The target is a MerR-family helix-turn-helix regulatory protein from Streptomyces sp. WMMB 322, possibly a single domain of it. The site considered here lies mostly on its helices.

Target sequence: MTPMELVEIGEAARRVGVATSALRSYQERSIVTPAARHGGRRIYGPRELQMPAFVQFMRHLGLSPEDTRAVLQDSGDRWRQTVNENRHRAE

The binder is a 121-residue nanobody that starts without a reliable docked position.

Starting sequence: QVQLQESGGGLVQAGGSLRLSCAASGTILDFEFMGWYRQAPGKEREFVAAINYDWFEAYADSVKGRFTISRDNAKNTVYLQMNSLKPEDTAVYYCAVFGKDKKKPESVDYWGQGTQVTVSS

Here is the predicted structure of the unmutated complex.
Amino acid sequence: MTPMELVEIGEAARRVGVATSALRSYQERSIVTPAARHGGRRIYGPRELQMPAFVQFMRHLGLSPEDTRAVLQDSGDRWRQTVNENRHRAE
Amino acid sequence: QVQLQESGGGLVQAGGSLRLSCAASGTILDFEFMGWYRQAPGKEREFVAAINYDWFEAYADSVKGRFTISRDNAKNTVYLQMNSLKPEDTAVYYCAVFGKDKKKPESVDYWGQGTQVTVSS
Repeated sequence: MTPMELVEIGEAARRVGVATSALRSYQERSIVTPAARHGGRRIYGPRELQMPAFVQFMRHLGLSPEDTRAVLQDSGDRWRQTVNENRHRAE
Repeated sequence: QVQLQESGGGLVQAGGSLRLSCAASGTILDFEFMGWYRQAPGKEREFVAAINYDWFEAYADSVKGRFTISRDNAKNTVYLQMNSLKPEDTAVYYCAVFGKDKKKPESVDYWGQGTQVTVSS
């Protein structure tokens, strides 16, 4: 397995397979949160790109809107909890 | 090429538990997700749960709180712990791997042959 490094939004979008504007829209909708800022630019790691990548896979598979909505609701809650726990440990 | 082998299905009473396993062999993909889908007779296949090689987990509403997905990287195996089983959980459960091919921009998916889970009243 090839490890993935932290990247700026353009490369992040390319790795997920979406336009840069789509990744910004995901951020506005809390589907993704940047890992940090580096030199004033947002940076993303594999952890931050997991939900956008999963949304792309769900769309690729043609799953129903109901299944997509359900996954986003559950994953968003669990994802936010995990991020908060890690943030507290880092602080 | 990825090959998937499911195991752990069977007959269980309502309220009981089962643990499914899916052993994967072959090429590792970028943004790989391993997961479970299920299909009851006469119904469309529905998403159950998925996990990647990090802590990200996703569940369908219908199984939230009852099912837990996990991965053993040393064995390249994913597990689905199913607790508090209900008759409506009766289905064939399919293991699947989803990801991006490192040589191609498109996503790919691989599916197992399925394992039957039957929950009796």

Every structure and outcome below is a computed prediction, untested in the laboratory. Changes are always to the binder, and residues are numbered sequentially along each chain, not by an antibody scheme.

Q: Are P to G at position 105 and D to L at position 109, both in CDR3, neutral as far as predicted binding goes?

A: Yes, neutral. The model cannot place the binder with confidence before or after, so there are no contacts to compare. The starting design remains the current lead.

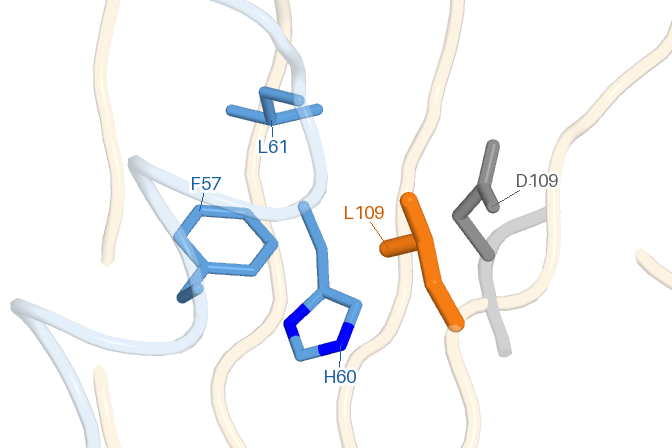
D to L at position 109 near target F57, H60 and L61, with the old side chain gray, the new one orange and target residues blue. These views use one predicted model apiece and draw its polar contacts as dashes; the text counts only contacts that most of the models share.

Q: What happens to predicted affinity with F to V at position 33, in CDR1, and D to M at position 109?

A: It rises sharply, and this becomes the current lead. The binder now docks, with V33 against target A53, F54 and F57, and M109 against target F57 and H60. A compact valine and an uncharged, flexible methionine plausibly suit this largely nonpolar surface, though their contributions cannot be separated.

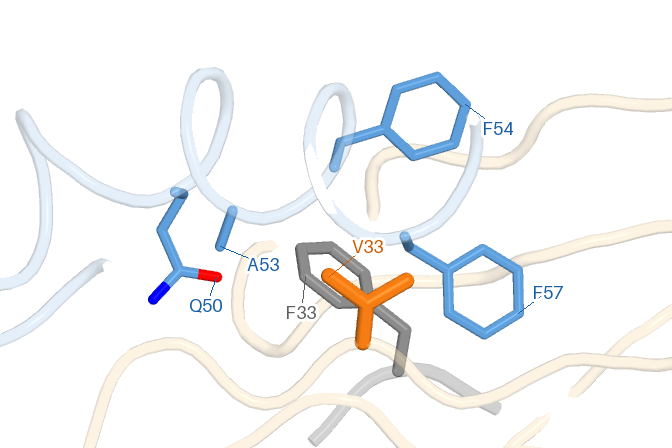
F to V at position 33, with target Q50, A53, F54 and F57.

Q: True or false: S to I at position 107, in CDR3, changes predicted binding very little.

A: False; it deteriorates badly. Binder S107 hydrogen-bonds to the backbone of target R15, while the isoleucine variant has no dependable pose. A branched, nonpolar side chain may fit poorly at this polar contact.

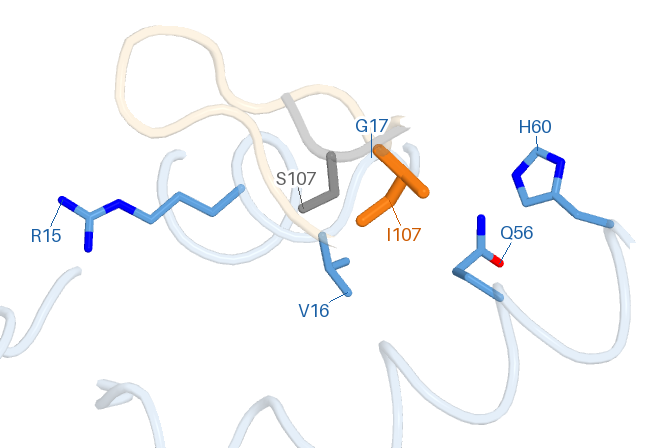
S to I at position 107, laid onto the earlier pose, with target R15, V16, G17, Q56 and H60.

Q: Is E to Y at position 106, in CDR3, neutral in the model?

A: Yes. The glutamate only grazes target R14, R15 and G17. Tyrosine rests against R15, but brings no clear advantage and is not kept.

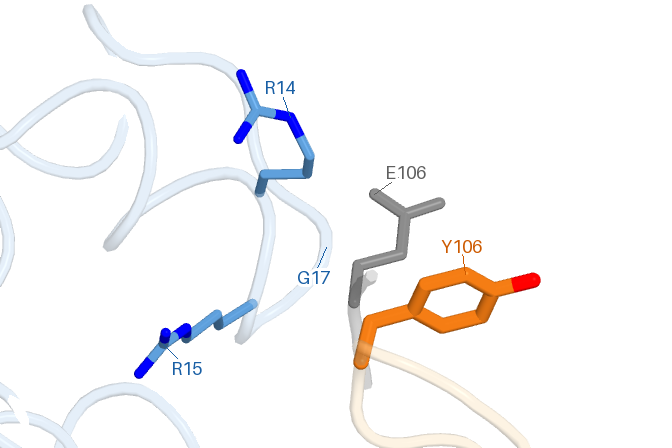
E to Y at position 106, with target R14, R15 and G17.

Q: How does computed affinity respond to E to D at position 32, in CDR1?

A: It holds steady. The shorter acid gives up a faint touch on target Q50. Elsewhere, binder F31 reaches target P46 and binder E57 gains a backbone hydrogen bond with target S75, but the current lead stays.

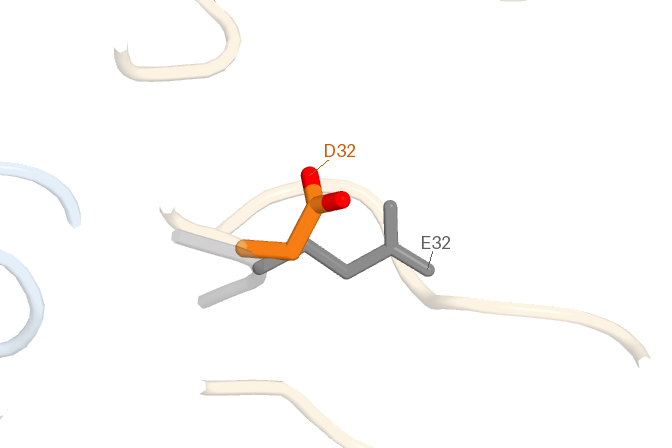
E to D at position 32, with no target residue close enough to draw.

Q: True or false: S to E at position 107 makes little difference to predicted binding.

A: False; it deteriorates. The serine's hydrogen bonds to target R15 disappear, and glutamate finds no lasting partner. An acid might seem a natural match for arginine, but the original contact is with its backbone.

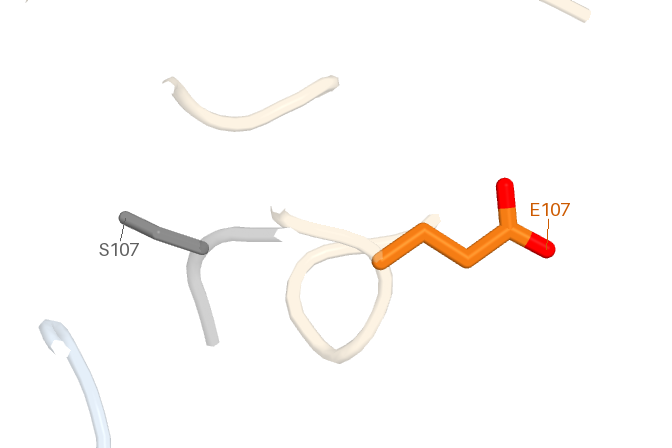
S to E at position 107, with the old binder laid onto the new pose and no target residue close enough to draw.

Q: Are W to G at position 55, in CDR2, and F to L at position 98, in CDR3, neutral for modelled binding?

A: No, they are highly detrimental, and docking becomes unreliable. In the current lead, W55 has no stable contact, while F98 lies against target A53, Q56, F57 and H60. Losing that broad ring is a likely cause, though glycine could also loosen CDR2.

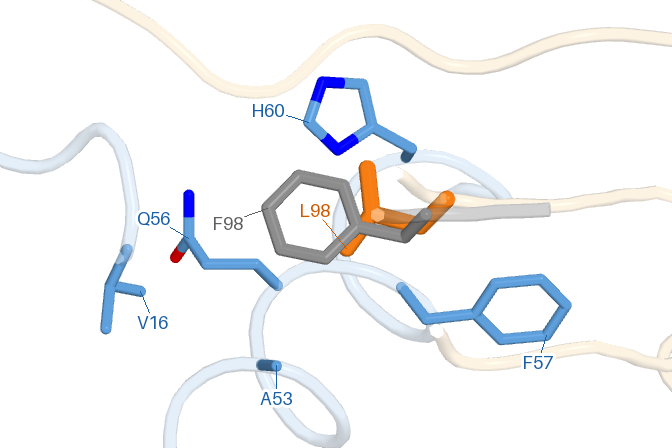
F to L at position 98, with target V16, A53, Q56, F57 and H60.

Q: What happens to expected affinity with F to G at position 56, in CDR2?

A: It falls steeply. Binder F56 nestles among target M51, F54, S75 and W79, and without it the model cannot settle on a pose. The ring appears to be a hydrophobic anchor.

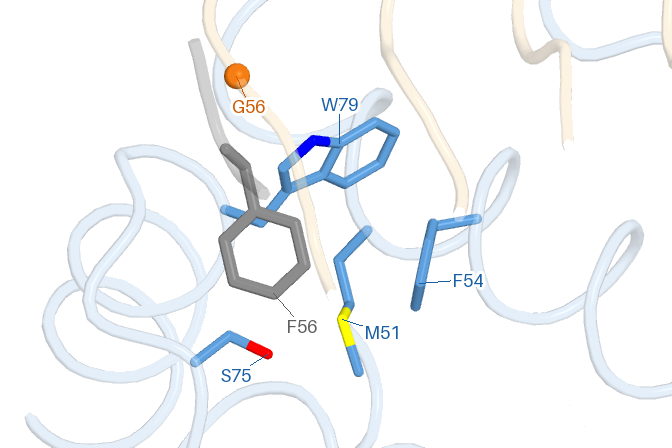
F to G at position 56, with target M51, F54, S75 and W79.

Q: True or false: S to Q at position 107 barely alters predicted binding.

A: False; it improves, giving a new current lead. Glutamine keeps the backbone-to-backbone hydrogen bond with target R15, although serine's additional bond goes. In CDR1, D30 gains a backbone hydrogen bond with target Q50, and F31 meets target P46 and Q50. Taken with isoleucine and glutamate, this suggests that position 107 prefers a polar, uncharged residue.

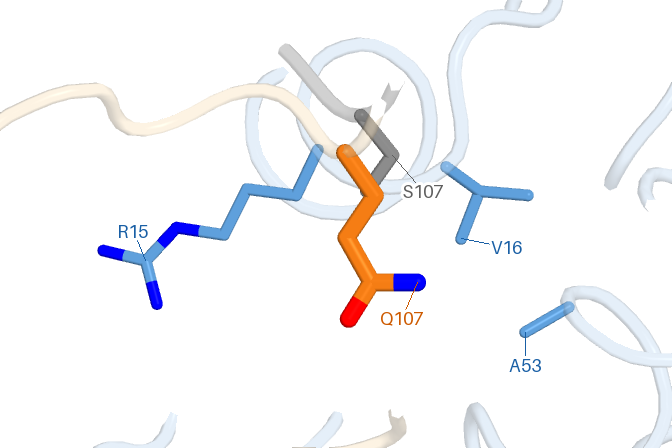
S to Q at position 107, with target R15, V16 and A53.

Q: Are I to N at position 28, in CDR1, and M to W at position 109 predicted to be neutral?

A: No, they do great harm, leaving no trustworthy pose. Binder I28 only brushes target T2, whereas M109 sits on target F57 and H60. Tryptophan may be too bulky there, but isoleucine could also be supporting its own loop.

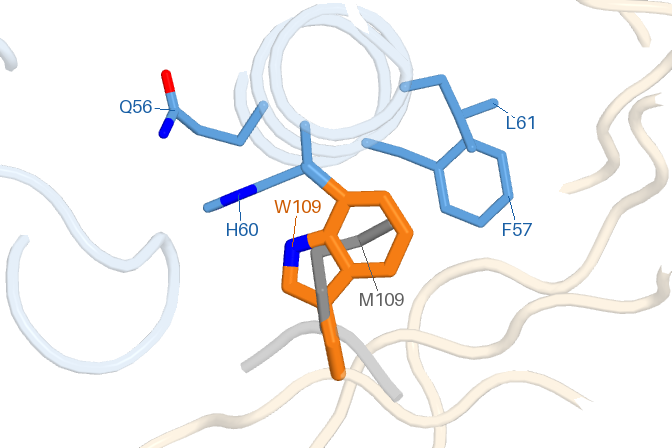
M to W at position 109, with target Q56, F57, H60 and L61.

Q: Where does computed affinity go with D to L at position 54, in CDR2?

A: Far down, and the binder no longer docks convincingly. Binder D54 lies against target Q50 and shares a backbone hydrogen bond with it. Leucine may disturb the loop shape or polar surroundings that support this contact.

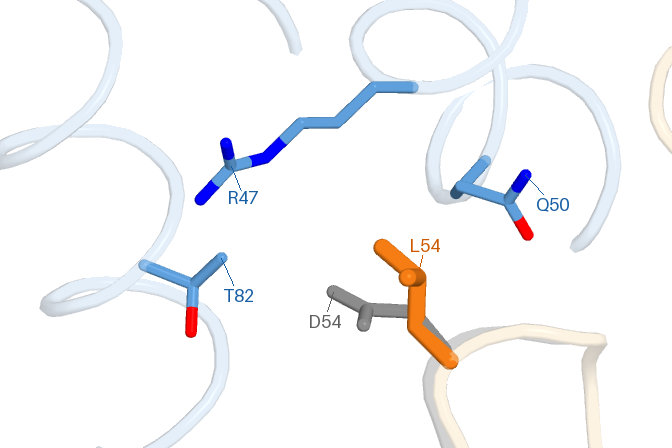
D to L at position 54, laid onto the earlier pose, with target R47, Q50 and T82.

Q: True or false: A to D at position 50 and D to S at position 54, both in CDR2, leave predicted binding much the same.

A: False; it deteriorates severely, with no credible pose. Binder A50 is tucked against target F54 and F57, where burying a charge would probably be costly. The aspartate beside target Q50 goes too, so either change could be responsible.

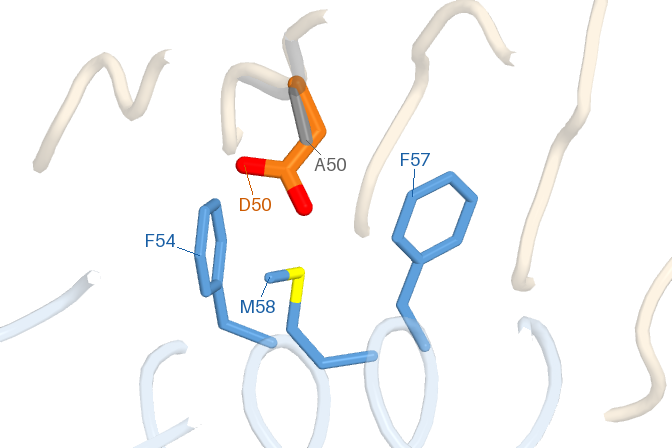
A to D at position 50, laid onto the earlier pose, with target F54, F57 and M58.

Q: With Q107 now in the binder, is E to Y at position 106 neutral in the model?

A: No, it is strongly detrimental. Glutamate skims target R14 and R15, and tyrosine only R14. Farther off, binder D30 leaves target P46, and both D30 and Y53 lose backbone hydrogen bonds with target Q50. A change tolerated earlier can evidently be costly beside a different neighbour.

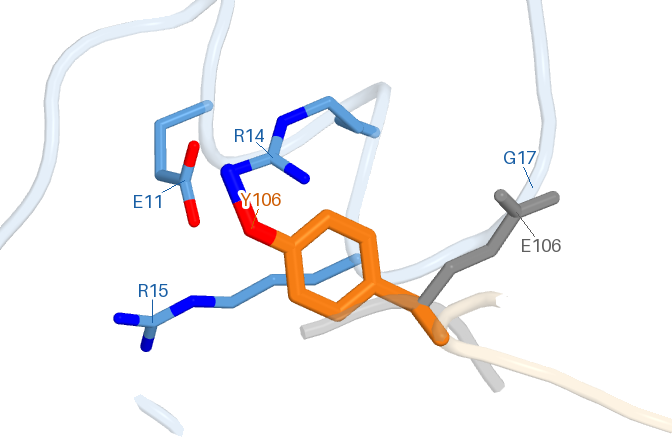
E to Y at position 106, with target E11, R14, R15 and G17.

Q: What happens to predicted affinity with K to P at position 102, in CDR3?

A: It drops a long way. Neither residue holds a target contact, yet binder Y53 and D54 lose their backbone hydrogen bonds with target Q50. Proline restricts the backbone, so it may reshape CDR3 and shift the whole binder.

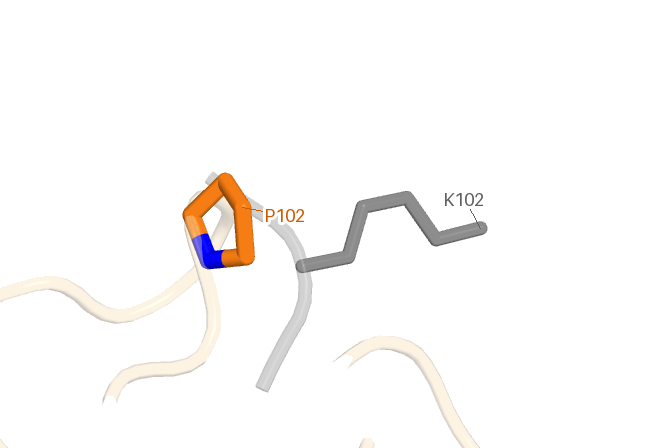
K to P at position 102, with no target residue close enough to draw.

Q: True or false: N to T at position 52, in CDR2, and K to R at position 104, in CDR3, hardly affect modelled binding.

A: False; it improves, and both enter the current lead. Asparagine barely reaches target Q50, M51 and F54, while threonine presses against Q50 and hydrogen-bonds to it. Binder Y53 and W55 also close in on Q50, W55 with a hydrogen bond, although D30 loses its bond there and D54 its packing. Neither residue at position 104 has a steady contact, so threonine is the likelier contributor, but it is not tested alone.

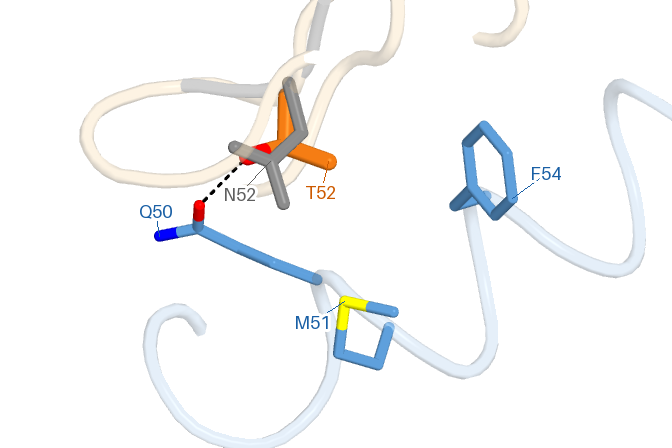
N to T at position 52, with target Q50, M51 and F54.

Q: Are A to P at position 58, in CDR2, and K to T at position 100, in CDR3, neutral for predicted binding?

A: No, they are very damaging. Threonine removes a positive charge near target R15, which ought to help, and proline touches target F54 as alanine does. However, binder F31 loses target R15 and V16, and D30 loses target P46. New packing by binder F47 and Y53 does not appear to compensate.

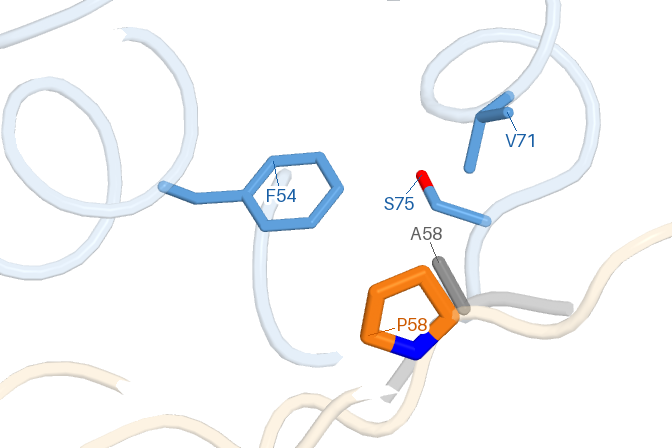
A to P at position 58, with target F54, V71 and S75.

Q: What becomes of expected affinity with D to L at position 54 and M to L at position 109?

A: It falls heavily. Binder L54 lies against target R47 and Q50 and keeps the backbone hydrogen bond, but loses aspartate's other bond to Q50. Binder L109 touches target F57 and H60 but misses L61, which methionine now reaches. Binder F31 also slips off target V16 and Q50. The earlier result at position 54 makes that leucine a suspect.

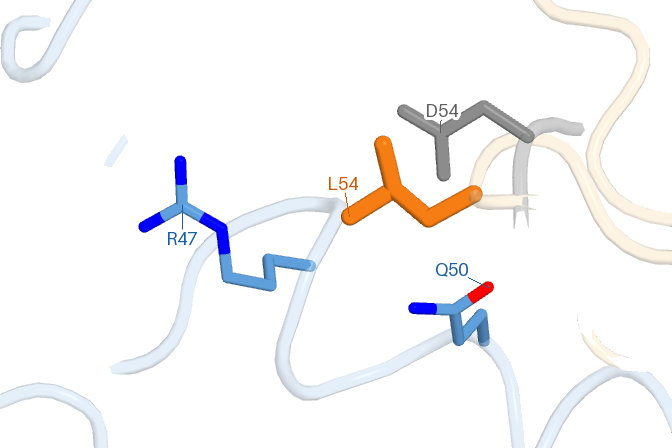
D to L at position 54, with target R47 and Q50.

Q: True or false: L to S at position 29, in CDR1, and M to L at position 109 change computed binding very little.

A: False; it deteriorates. Position 29 loses its backbone hydrogen bond with target T2. Here L109 keeps methionine's partners, target F57, H60 and L61, but binder F31, E106 and W111 lose target A53, R15 and L61 respectively. The cost cannot be assigned to either change.

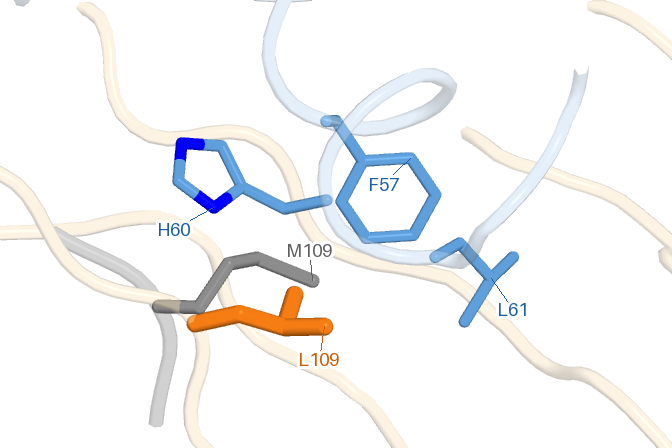
M to L at position 109, with target F57, H60 and L61.

Q: Is A to P at position 58, on its own, predicted to be neutral?

A: No, it is highly detrimental even without the change at position 100. Contact with target F54 persists, and binder F47 and Y53 again gain packing, but F31 loses target V16, Q50 and A53. Proline probably distorts the backbone and tilts the binder, pulling CDR1 away.

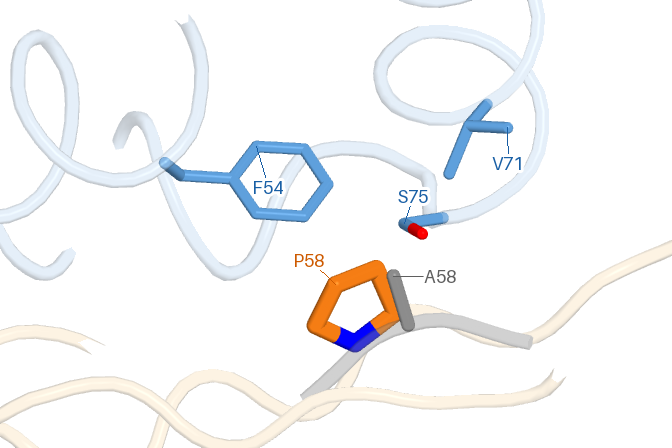
A to P at position 58, with target F54, V71 and S75.

The best design overall comes from round 15 and carries V33, T52, R104, Q107 and M109. It is predicted to bind far better than the start, with moderate confidence in its interface.

Final sequence: QVQLQESGGGLVQAGGSLRLSCAASGTILDFEVMGWYRQAPGKEREFVAAITYDWFEAYADSVKGRFTISRDNAKNTVYLQMNSLKPEDTAVYYCAVFGKDKKRPEQVMYWGQGTQVTVSS

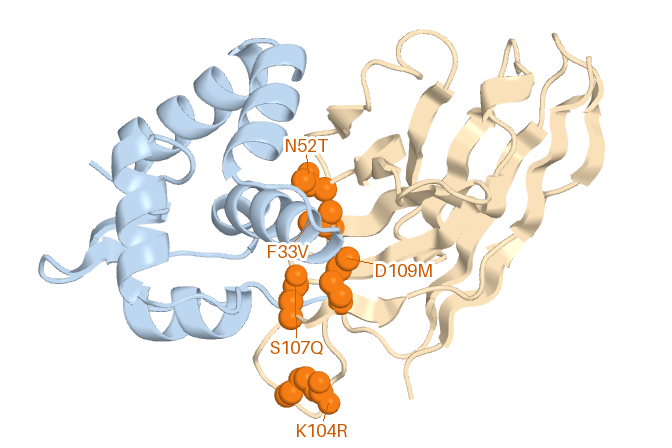
The final complex, with the target pale blue, the binder pale orange and side chains that differ from the start as orange spheres.

The predictions favor hydrophobic cover for the target surface around F54 and F57. On the binder, that means small residues at 33 and 50, methionine at 109, and aromatic rings at 98 and at 56, which also reaches target M51 and W79. Binder F31 spans target V16, P46 and A53, while framework Y37, F47 and W111 gather around target L61.

Polar contacts complete the modelled interface. Target Q50 takes hydrogen bonds from binder T52, Y53, D54 and W55, and target R15 pairs with the backbone at binder position 107, where glutamine does best of the residues tried.

The predictions disfavor glycine at 56, leucine at 54, isoleucine or glutamate at 107, tyrosine at 106 beside Q107, and proline at 58 or 102. A charge at 50, a smaller residue at 98 and tryptophan at 109 also look risky, though each is tested only alongside another change.